# Substitutions in a minibinder against a barstar domain protein

The target was a bacterial protein containing a barstar (barnase inhibitor) domain, and the binder was a helical minibinder of 91 residues.

Target sequence: MNTNKKIIDINLLKLKTKQNFLNTLNQELNFPSYFGSNLDALDECMRDLSWIQEKEIILNFNNINKLKDRNSELYHLIHDASSFYKQYWEENNHEKIVTINF

Starting binder: DDDDDDDDDEADDAQQRFFKHLRRRREHGHHPSPRARFFMRLYDVVTSVKRQLRIAKAQTTDPALIAILKALISILRVMKRILMELIIANQ

Backbone model:
């Protein structure tokens, strides 16, 4: 269980910009060096994650409701993107199990 | 790459609107039509091919190959944007 599971907790209250969000995901999910730090690049990486050895990844976006009050634009970006990737990993037949909680 | 900066802003806006559209449809209980599902599969293929081209570009120092890969990636970015619009229009 623990050796096949990677749990990543991101405190959204520490994020102020789209670039902060992208940089945090890049660092926490160890994106490849070709990552371009934009939403198109995020889309490519978030739909892959094959470089992560663990079979199960749990990505927790903590404090999203508090982010909504402080930074509505960033909240909507993160919520909308996370919803898309949560649905992607739930609806397709993947060898890796990726759970996104927000 | 410096030559992608201005396009990145427009692409980010389009990508964000696409995320929002899909979230809103799901919240209202809508399912994609067969045509929208077809374009979503093409979206998946384009995204996968673009990733492979970026990997190839990162693995070479040959300037001619880098230029070709940049051009192909640019074409696929346009295709992805068109697919996002087709998905939205065919929900």
């Amino acid at each position: 269980m623990n050796t096949n599971k990677k749990i990543i907790d991101i405190n959204l209250l520490k994020l102020k910009t789209k670039q902060n969000f992208l940089n945090t995901l890049n660092q926490e999910l160890n994106f490849p060096s070709y990552f371009g730090s934009n939403l198109d690049a995020l889309d490519e990486c978030m739909r892959d994650l094959s470089w992560i050895q663990e079979k199960e990844i749990i990505l927790n976006f903590n404090n999203i409701n508090k982010l909504k009050d402080r930074n509505s634009e960033l909240y909507h970006l993160i919520h909308d993107a996370s919803s898309f990737y949560k649905q992607y990993w739930e609806e397709n037949n993947h060898e890796k199990i990726v759970t996104i909680n927000f | 790459d410096d030559d992608d900066d201005d396009d990145d802003d427009e692409a980010d806006d389009a990508q964000q609107r696409f995320f929002k559209h899909l979230r809103r449809r799901r919240e209202h209980g809508h399912h994609p039509s067969p045509r929208a599902r077809f374009f979503m599969r093409l979206y998946d293929v384009v995204t996968s091919v673009k990733r492979q081209l970026r990997i190839a570009k990162a693995q070479t120092t040959d300037p001619a190959l880098i230029a070709i890969l940049k051009a192909l990636i640019s074409i696929l970015r346009v295709m992805k944007r068109i697919l996002m619009e087709l998905i939205i229009a065919n929900q």

The target's site was mostly helical. It included an acidic stretch (Asp40, Asp43, Glu44 and Asp48), a loop bearing Tyr34, and a largely nonpolar patch around Leu39, Ala81, Phe84 and Tyr85.

All structures and outcomes here were computed predictions, and none was tested experimentally. Each step was made on the current lead, initially the starting binder, and compared with it.

## Step 1: Arg51Gln

Arg51, on binder helix 2, formed a salt bridge with target Asp48 and lay against Tyr34 and Glu44. Glutamine was predicted to be very harmful. It hydrogen-bonded to target Tyr34 and Asp48, but the salt bridge disappeared and binder Tyr43 lost its packing. A neutral amide was probably a poor substitute for positive charge beside these acids.

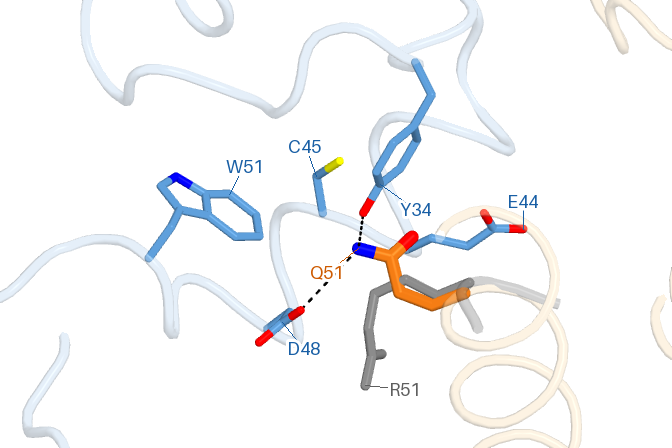
Arg51Gln is shown with the old side chain in gray, the new in orange, and target residues including Tyr34, Glu44 and Asp48 in blue. In every panel, a dashed line is a polar contact in that particular model; a bond that most other predictions lack is treated as absent in the text.

## Step 2: Glu27Tyr + Lys50Arg

Glu27, on binder helix 1, grazed target His79, while Lys50 on helix 2 paired with target Asp40 and Glu44. The variant scored far below the current lead. It could not be placed reliably on the target, so its contacts offered no explanation, and neither substitution could be singled out.

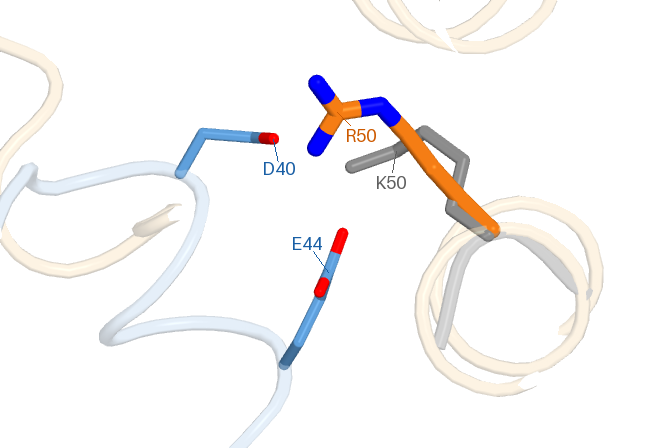
Lys50Arg is overlaid on the earlier pose, beside target Asp40 and Glu44.

## Step 3: Arg26Asp + Glu27Lys

On binder helix 1, Arg26 hydrogen-bonded to the backbone of target Ser83, and Glu27 just reached target His79. The calculation strongly disfavored reversing both charges. No dependable complex emerged. Aspartate may have been too short to replace arginine, though the new lysine could also have contributed.

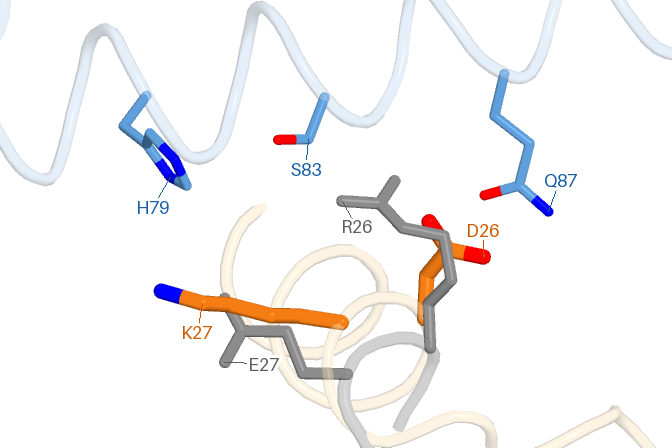
Arg26Asp + Glu27Lys is overlaid on the earlier pose, with target His79, Ser83 and Gln87.

## Step 4: Asp12Leu

Asp12, on binder helix 1, formed a salt bridge with target Lys18, touched Asn38 and Leu39, and hydrogen-bonded to the Leu39 backbone. Leucine was predicted to be highly damaging. It found no lasting contact, and binder Arg26 lost its bond to target Ser83. A larger, nonpolar side chain apparently suited this partly polar spot poorly.

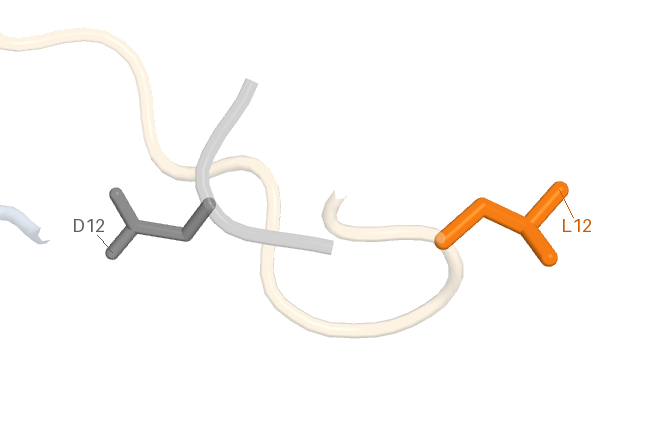
Asp12Leu is shown with the old binder overlaid on the new pose and no target residue near enough to draw.

## Step 5: Leu22Met

Leu22, on binder helix 1, rested against target Phe84. Methionine was predicted to be helpful, and this variant became the current lead. Met22 kept that contact, while binder Arg26 exchanged its bond to target Ser83 for a salt bridge with Glu90. The flexible, unbranched methionine may have let the helix settle differently over the aromatic ring.

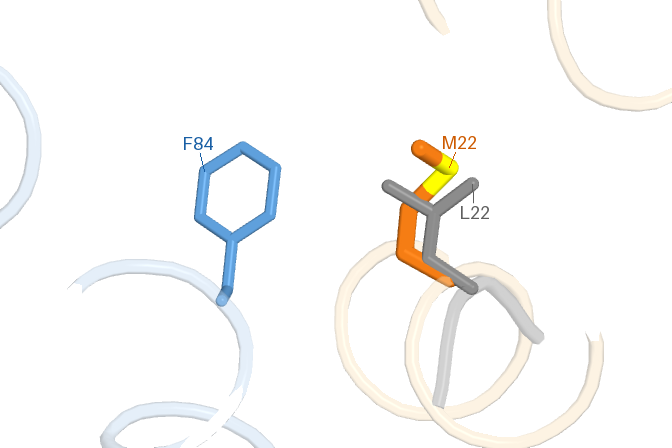
Leu22Met appears beside target Phe84.

## Step 6: Arg26Ala

Binder Arg26 now lay along target Gln87, within salt-bridge reach of Glu90 and Glu91. Shortening it to alanine scored far below the current lead. Ala26 held no consistent contact, the binder shifted, and its Lys50 stopped packing against target Glu44. The long, charged side chain had probably anchored this end of the interface.

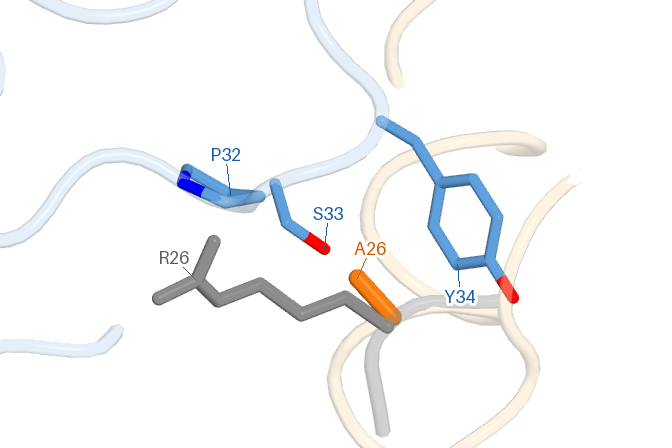
Arg26Ala is shown with the old binder overlaid on the new pose, near target Pro32, Ser33 and Tyr34.

## Step 7: Arg26Leu

Leucine next replaced the same binder arginine facing target Gln87, Glu90 and Glu91. It was heavily disfavored by the calculation, which found no reliable placement. Together with the alanine result, this suggested that nonpolar bulk could not stand in for arginine's reach and charge.

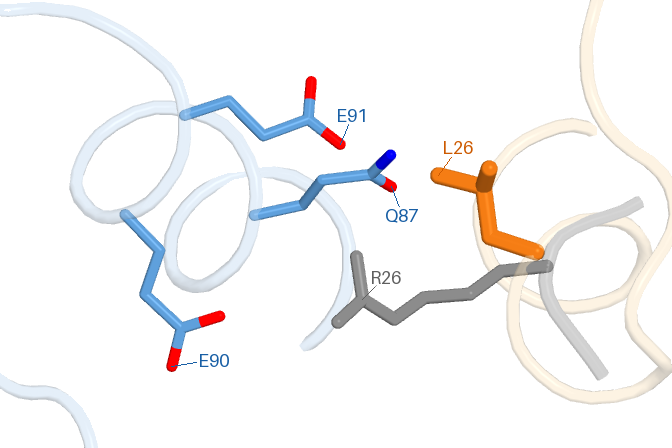
Arg26Leu is overlaid on the earlier pose, with target Gln87, Glu90 and Glu91.

## Step 8: Phe19Met + Asp44Gln

Phe19, on binder helix 1, nestled among target Asp80, Ala81, Phe84 and Tyr85, while Asp44 on helix 2 formed a salt bridge with target Arg47. The pair was predicted to be advantageous and joined Met22 in the current lead.

Met19 kept the same neighbors, Gln44 hydrogen-bonded to target Arg47 and Tyr88, and binder Lys20 gained contact with target Asp80. A more adaptable fit at 19, broader polar contact at 44, or both could have accounted for the gain.

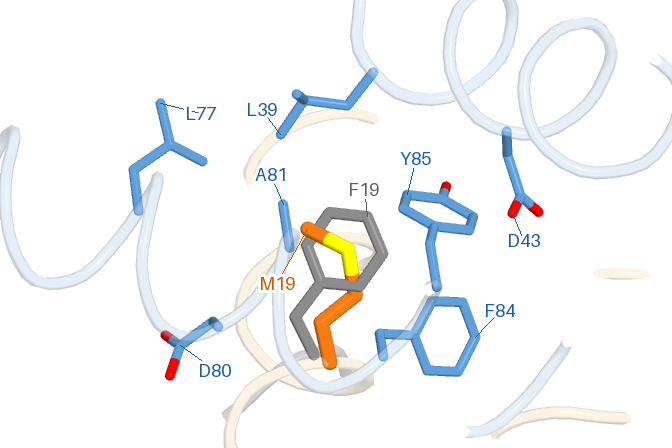
Phe19Met appears among target residues including Asp80, Ala81, Phe84 and Tyr85.

## Step 9: Met22Leu + Arg54Tyr

Binder Met22 touched target Phe84, and Arg54 on helix 2 lay against target Tyr34 while pairing with Asp40 and Glu44. This combination was predicted to be very harmful. Leu22 still met Phe84, but Tyr54 retained only the Tyr34 contact, and binder Arg51 and Ala58 lost packing. The missing salt bridges were a likely cause, perhaps compounded by undoing step 5.

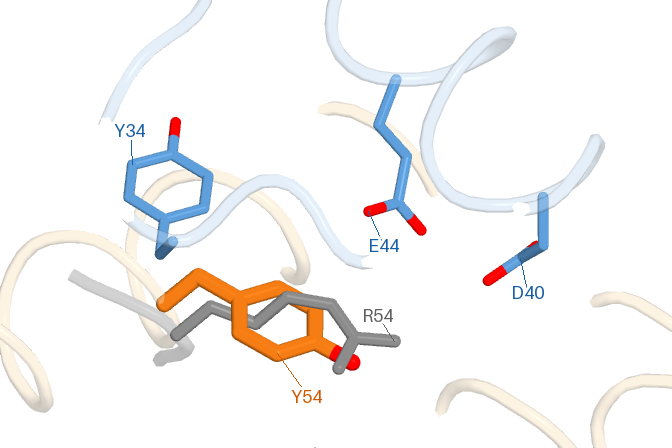
Arg54Tyr is shown with target Tyr34, Asp40 and Glu44.

## Step 10: Phe18Trp

Phe18, on binder helix 1, also leaned on target Phe84. Tryptophan scored far below the current lead. The ring contact survived and binder Lys80 gained a salt bridge to target Glu44, but binder Arg51 and Arg54 lost packing against that glutamate. The larger ring may have disturbed the seating of helix 2.

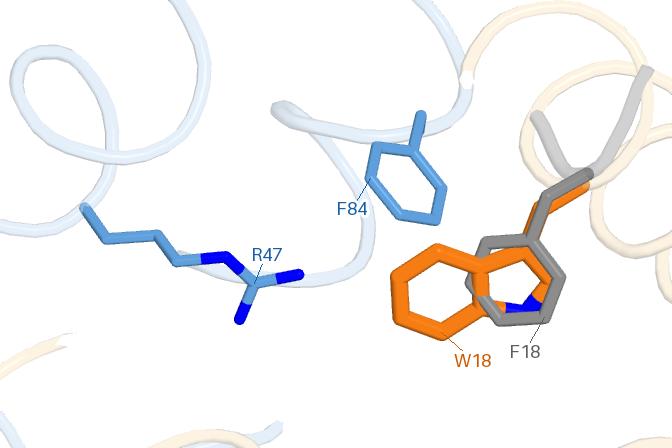
Phe18Trp appears with target Arg47 and Phe84.

## Step 11: Asp12Thr + Arg77Ala

Binder Asp12 engaged target Lys18, Asn38 and Leu39, whereas Arg77 on helix 3 only brushed target Asp40. The substitutions were predicted to be tolerated, scoring about level with the current lead, and were not kept.

Thr12 touched only target Leu39, and Ala77 had no stable partner. Binder Gln16 and Met19 gained contact with Leu39, and binder Ala11 with target Asp40. This packing may have offset the lost polar bonds, with compact threonine fitting where leucine had not.

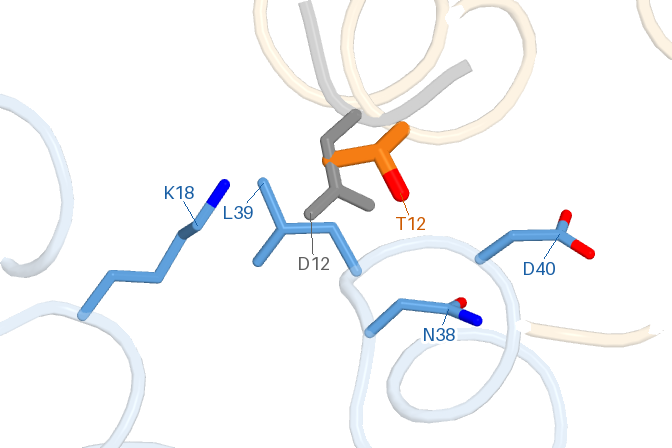
Asp12Thr is shown with target Lys18, Asn38, Leu39 and Asp40.

## Step 12: Gln15Arg + Lys50Arg

Gln15, on binder helix 1, sat against target Leu39 and Asp43, while binder Lys50 bridged target Asp40 and Glu44. The calculation strongly disfavored the two arginines and gave no trustworthy pose to inspect. Lys50Arg was shared with step 2, which made it a suspect, but it was never tested alone.

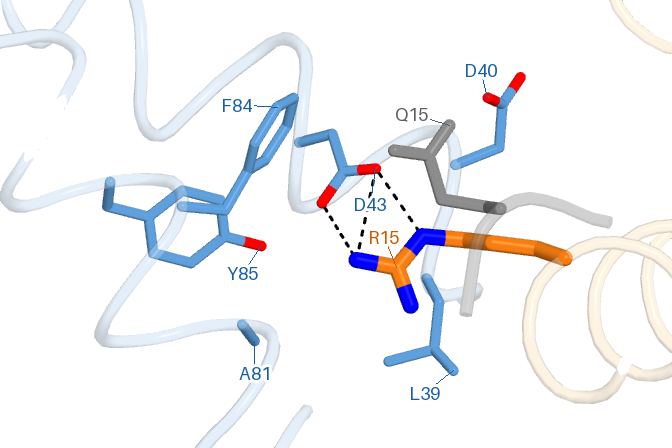
Gln15Arg is overlaid on the earlier pose, near target residues including Leu39, Asp40 and Asp43.

## Step 13: Gln16Phe + Arg54Lys

Gln16, on binder helix 1, touched target Leu77, and binder Arg54 engaged target Tyr34, Asp40 and Glu44. The variant scored below the current lead. Phe16 added contact with target His76 and Lys54 preserved the salt bridges, although binder Ala58 lost touch with target Tyr34. These contacts did not clearly explain the decline.

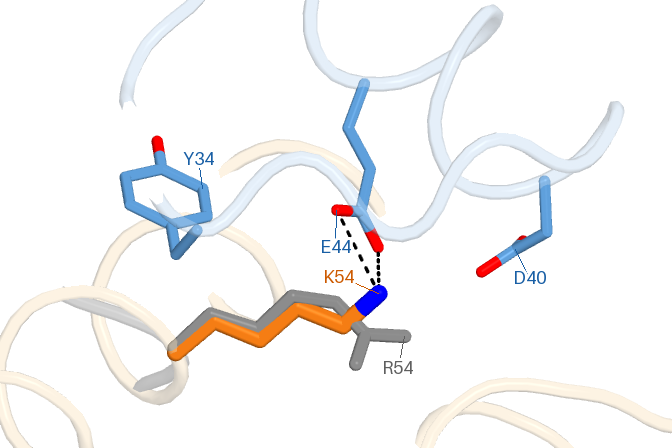
Arg54Lys appears beside target Tyr34, Asp40 and Glu44.

## Step 14: Met19Arg

Binder Met19 occupied the patch formed by target Asp80, Ala81, Phe84 and Tyr85. Arginine there was predicted to be severely damaging. It hydrogen-bonded to target Tyr85 and the Leu39 backbone, but binder Gln15, Lys20 and Met22 each lost packing. The new bonds probably could not repay the cost of placing a charge in largely nonpolar surroundings.

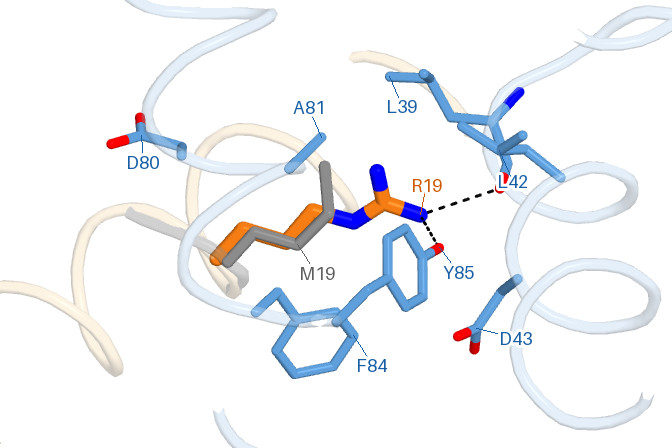
Met19Arg is shown among target residues including Leu39, Phe84 and Tyr85.

## Step 15: Lys20Arg + Gln44Asp

Lys20, on binder helix 1, touched target Asp80, and binder Gln44 hydrogen-bonded to target Arg47 and Tyr88. The pair was predicted to be harmless but brought no clear gain, so the current lead stayed. Arg20 formed a salt bridge with target Asp80, and Asp44 restored the one with target Arg47. Either glutamine had mattered little in step 8, or Arg20 compensated for its removal.

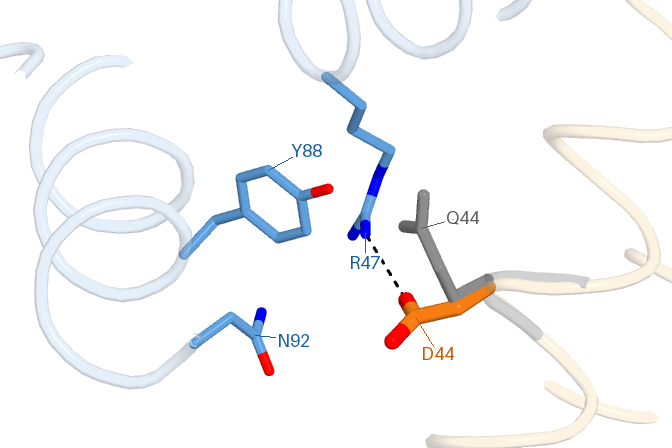
Gln44Asp appears with target Arg47, Tyr88 and Asn92.

## Step 16: Ala58Ser

Ala58, on binder helix 2, rested on target Tyr34. Serine scored about the same and was not carried forward. It kept that contact, and binder Gln44 gained packing against target Arg47. Either small side chain seemed to fit beside the loop.

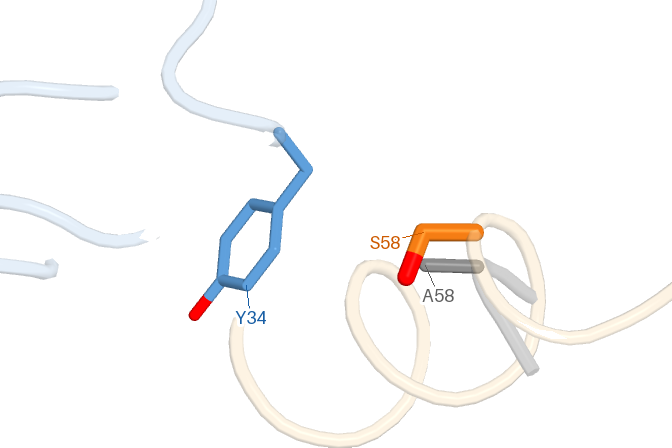
Ala58Ser is shown next to target Tyr34.

## Step 17: Tyr43Phe

Tyr43, on binder helix 2, lay against target Asp43 and Arg47 and hydrogen-bonded to the aspartate. Removing its hydroxyl was predicted to be harmful. Phe43 still met target Arg47 but lost Asp43 entirely, suggesting that the hydroxyl's bond to the carboxylate contributed to the modelled binding.

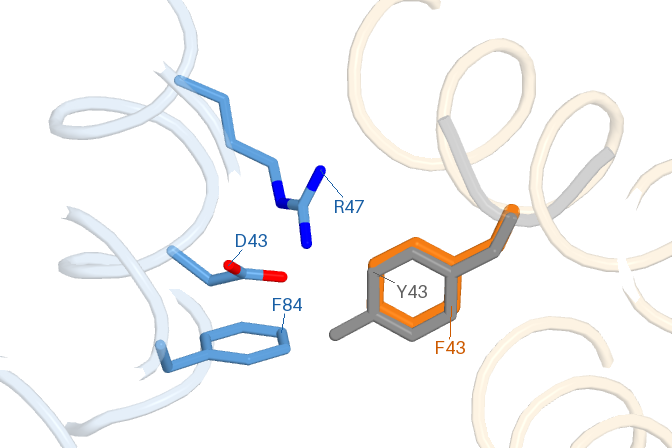
Tyr43Phe appears with target Asp43, Arg47 and Phe84.

## Step 18: Asp12Ser + Lys50Tyr

Binder Asp12 paired with target Lys18, and binder Lys50 with target Asp40 and Glu44. Replacing both was strongly disfavored by the calculation. Ser12 kept the bond to the target's Leu39 backbone and Tyr50 hydrogen-bonded to target Asp40, but neither could form a salt bridge. The binder shifted, and its Gln44 lost its hydrogen bonds. Lost charge pairing or tyrosine's bulk may have been responsible.

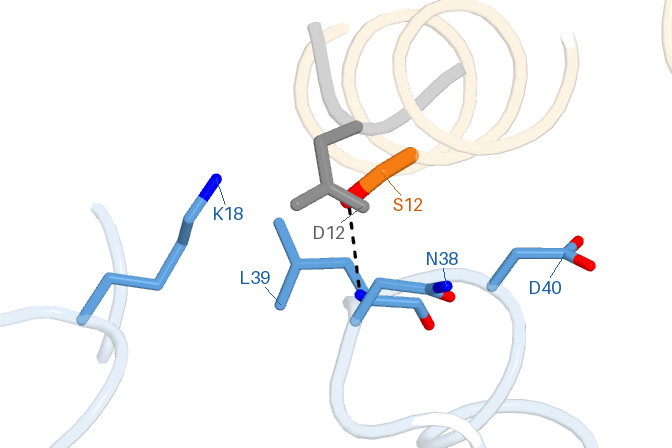
Asp12Ser is shown with target Lys18, Asn38, Leu39 and Asp40.

## The resulting design

The best design came from step 8. It carried Phe19Met + Leu22Met + Asp44Gln and scored far above the starting binder, with a confidently predicted interface.

Final binder: DDDDDDDDDEADDAQQRFMKHMRRRREHGHHPSPRARFFMRLYQVVTSVKRQLRIAKAQTTDPALIAILKALISILRVMKRILMELIIANQ

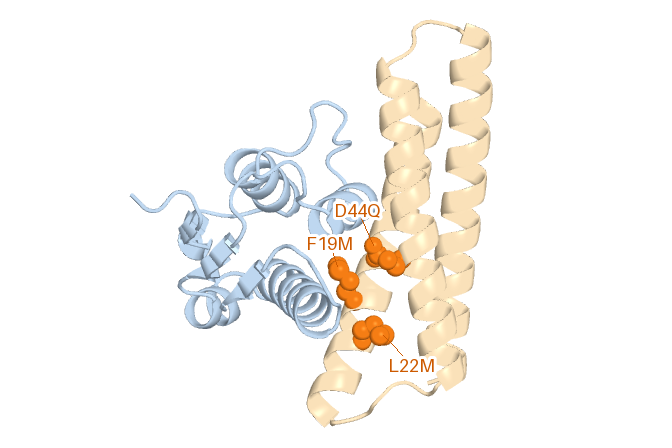
The final complex is shown with the target in pale blue, the binder in pale orange, and the side chains that differ from the start as orange spheres.

## What this target wanted from a binder

On binder helix 1, the predictions favored nonpolar side chains around target Phe84: phenylalanine at 18, methionine at 22, and methionine at 19, which arrived together with Gln44. They also favored Arg26 reaching toward target Glu90, and a compact polar residue at 12, where aspartate served and threonine was tolerated alongside Arg77Ala.

On binder helix 2, the favored design presented positive Lys50, Arg51 and Arg54 to the target's acidic stretch, backed by the untested Lys80 on helix 3, and offered the Tyr43 hydroxyl to target Asp43. Binder position 58 accepted alanine or serine, and positions 20 and 44 tolerated a joint polar exchange.

The predictions argued against a positive charge at binder position 19, a larger ring at 18, leucine at 12, and removal of the charge at 26 or 51. Every variant altering Lys50 or Arg54 also scored lower, even with the charge preserved, although each carried a second substitution that may have shared the blame.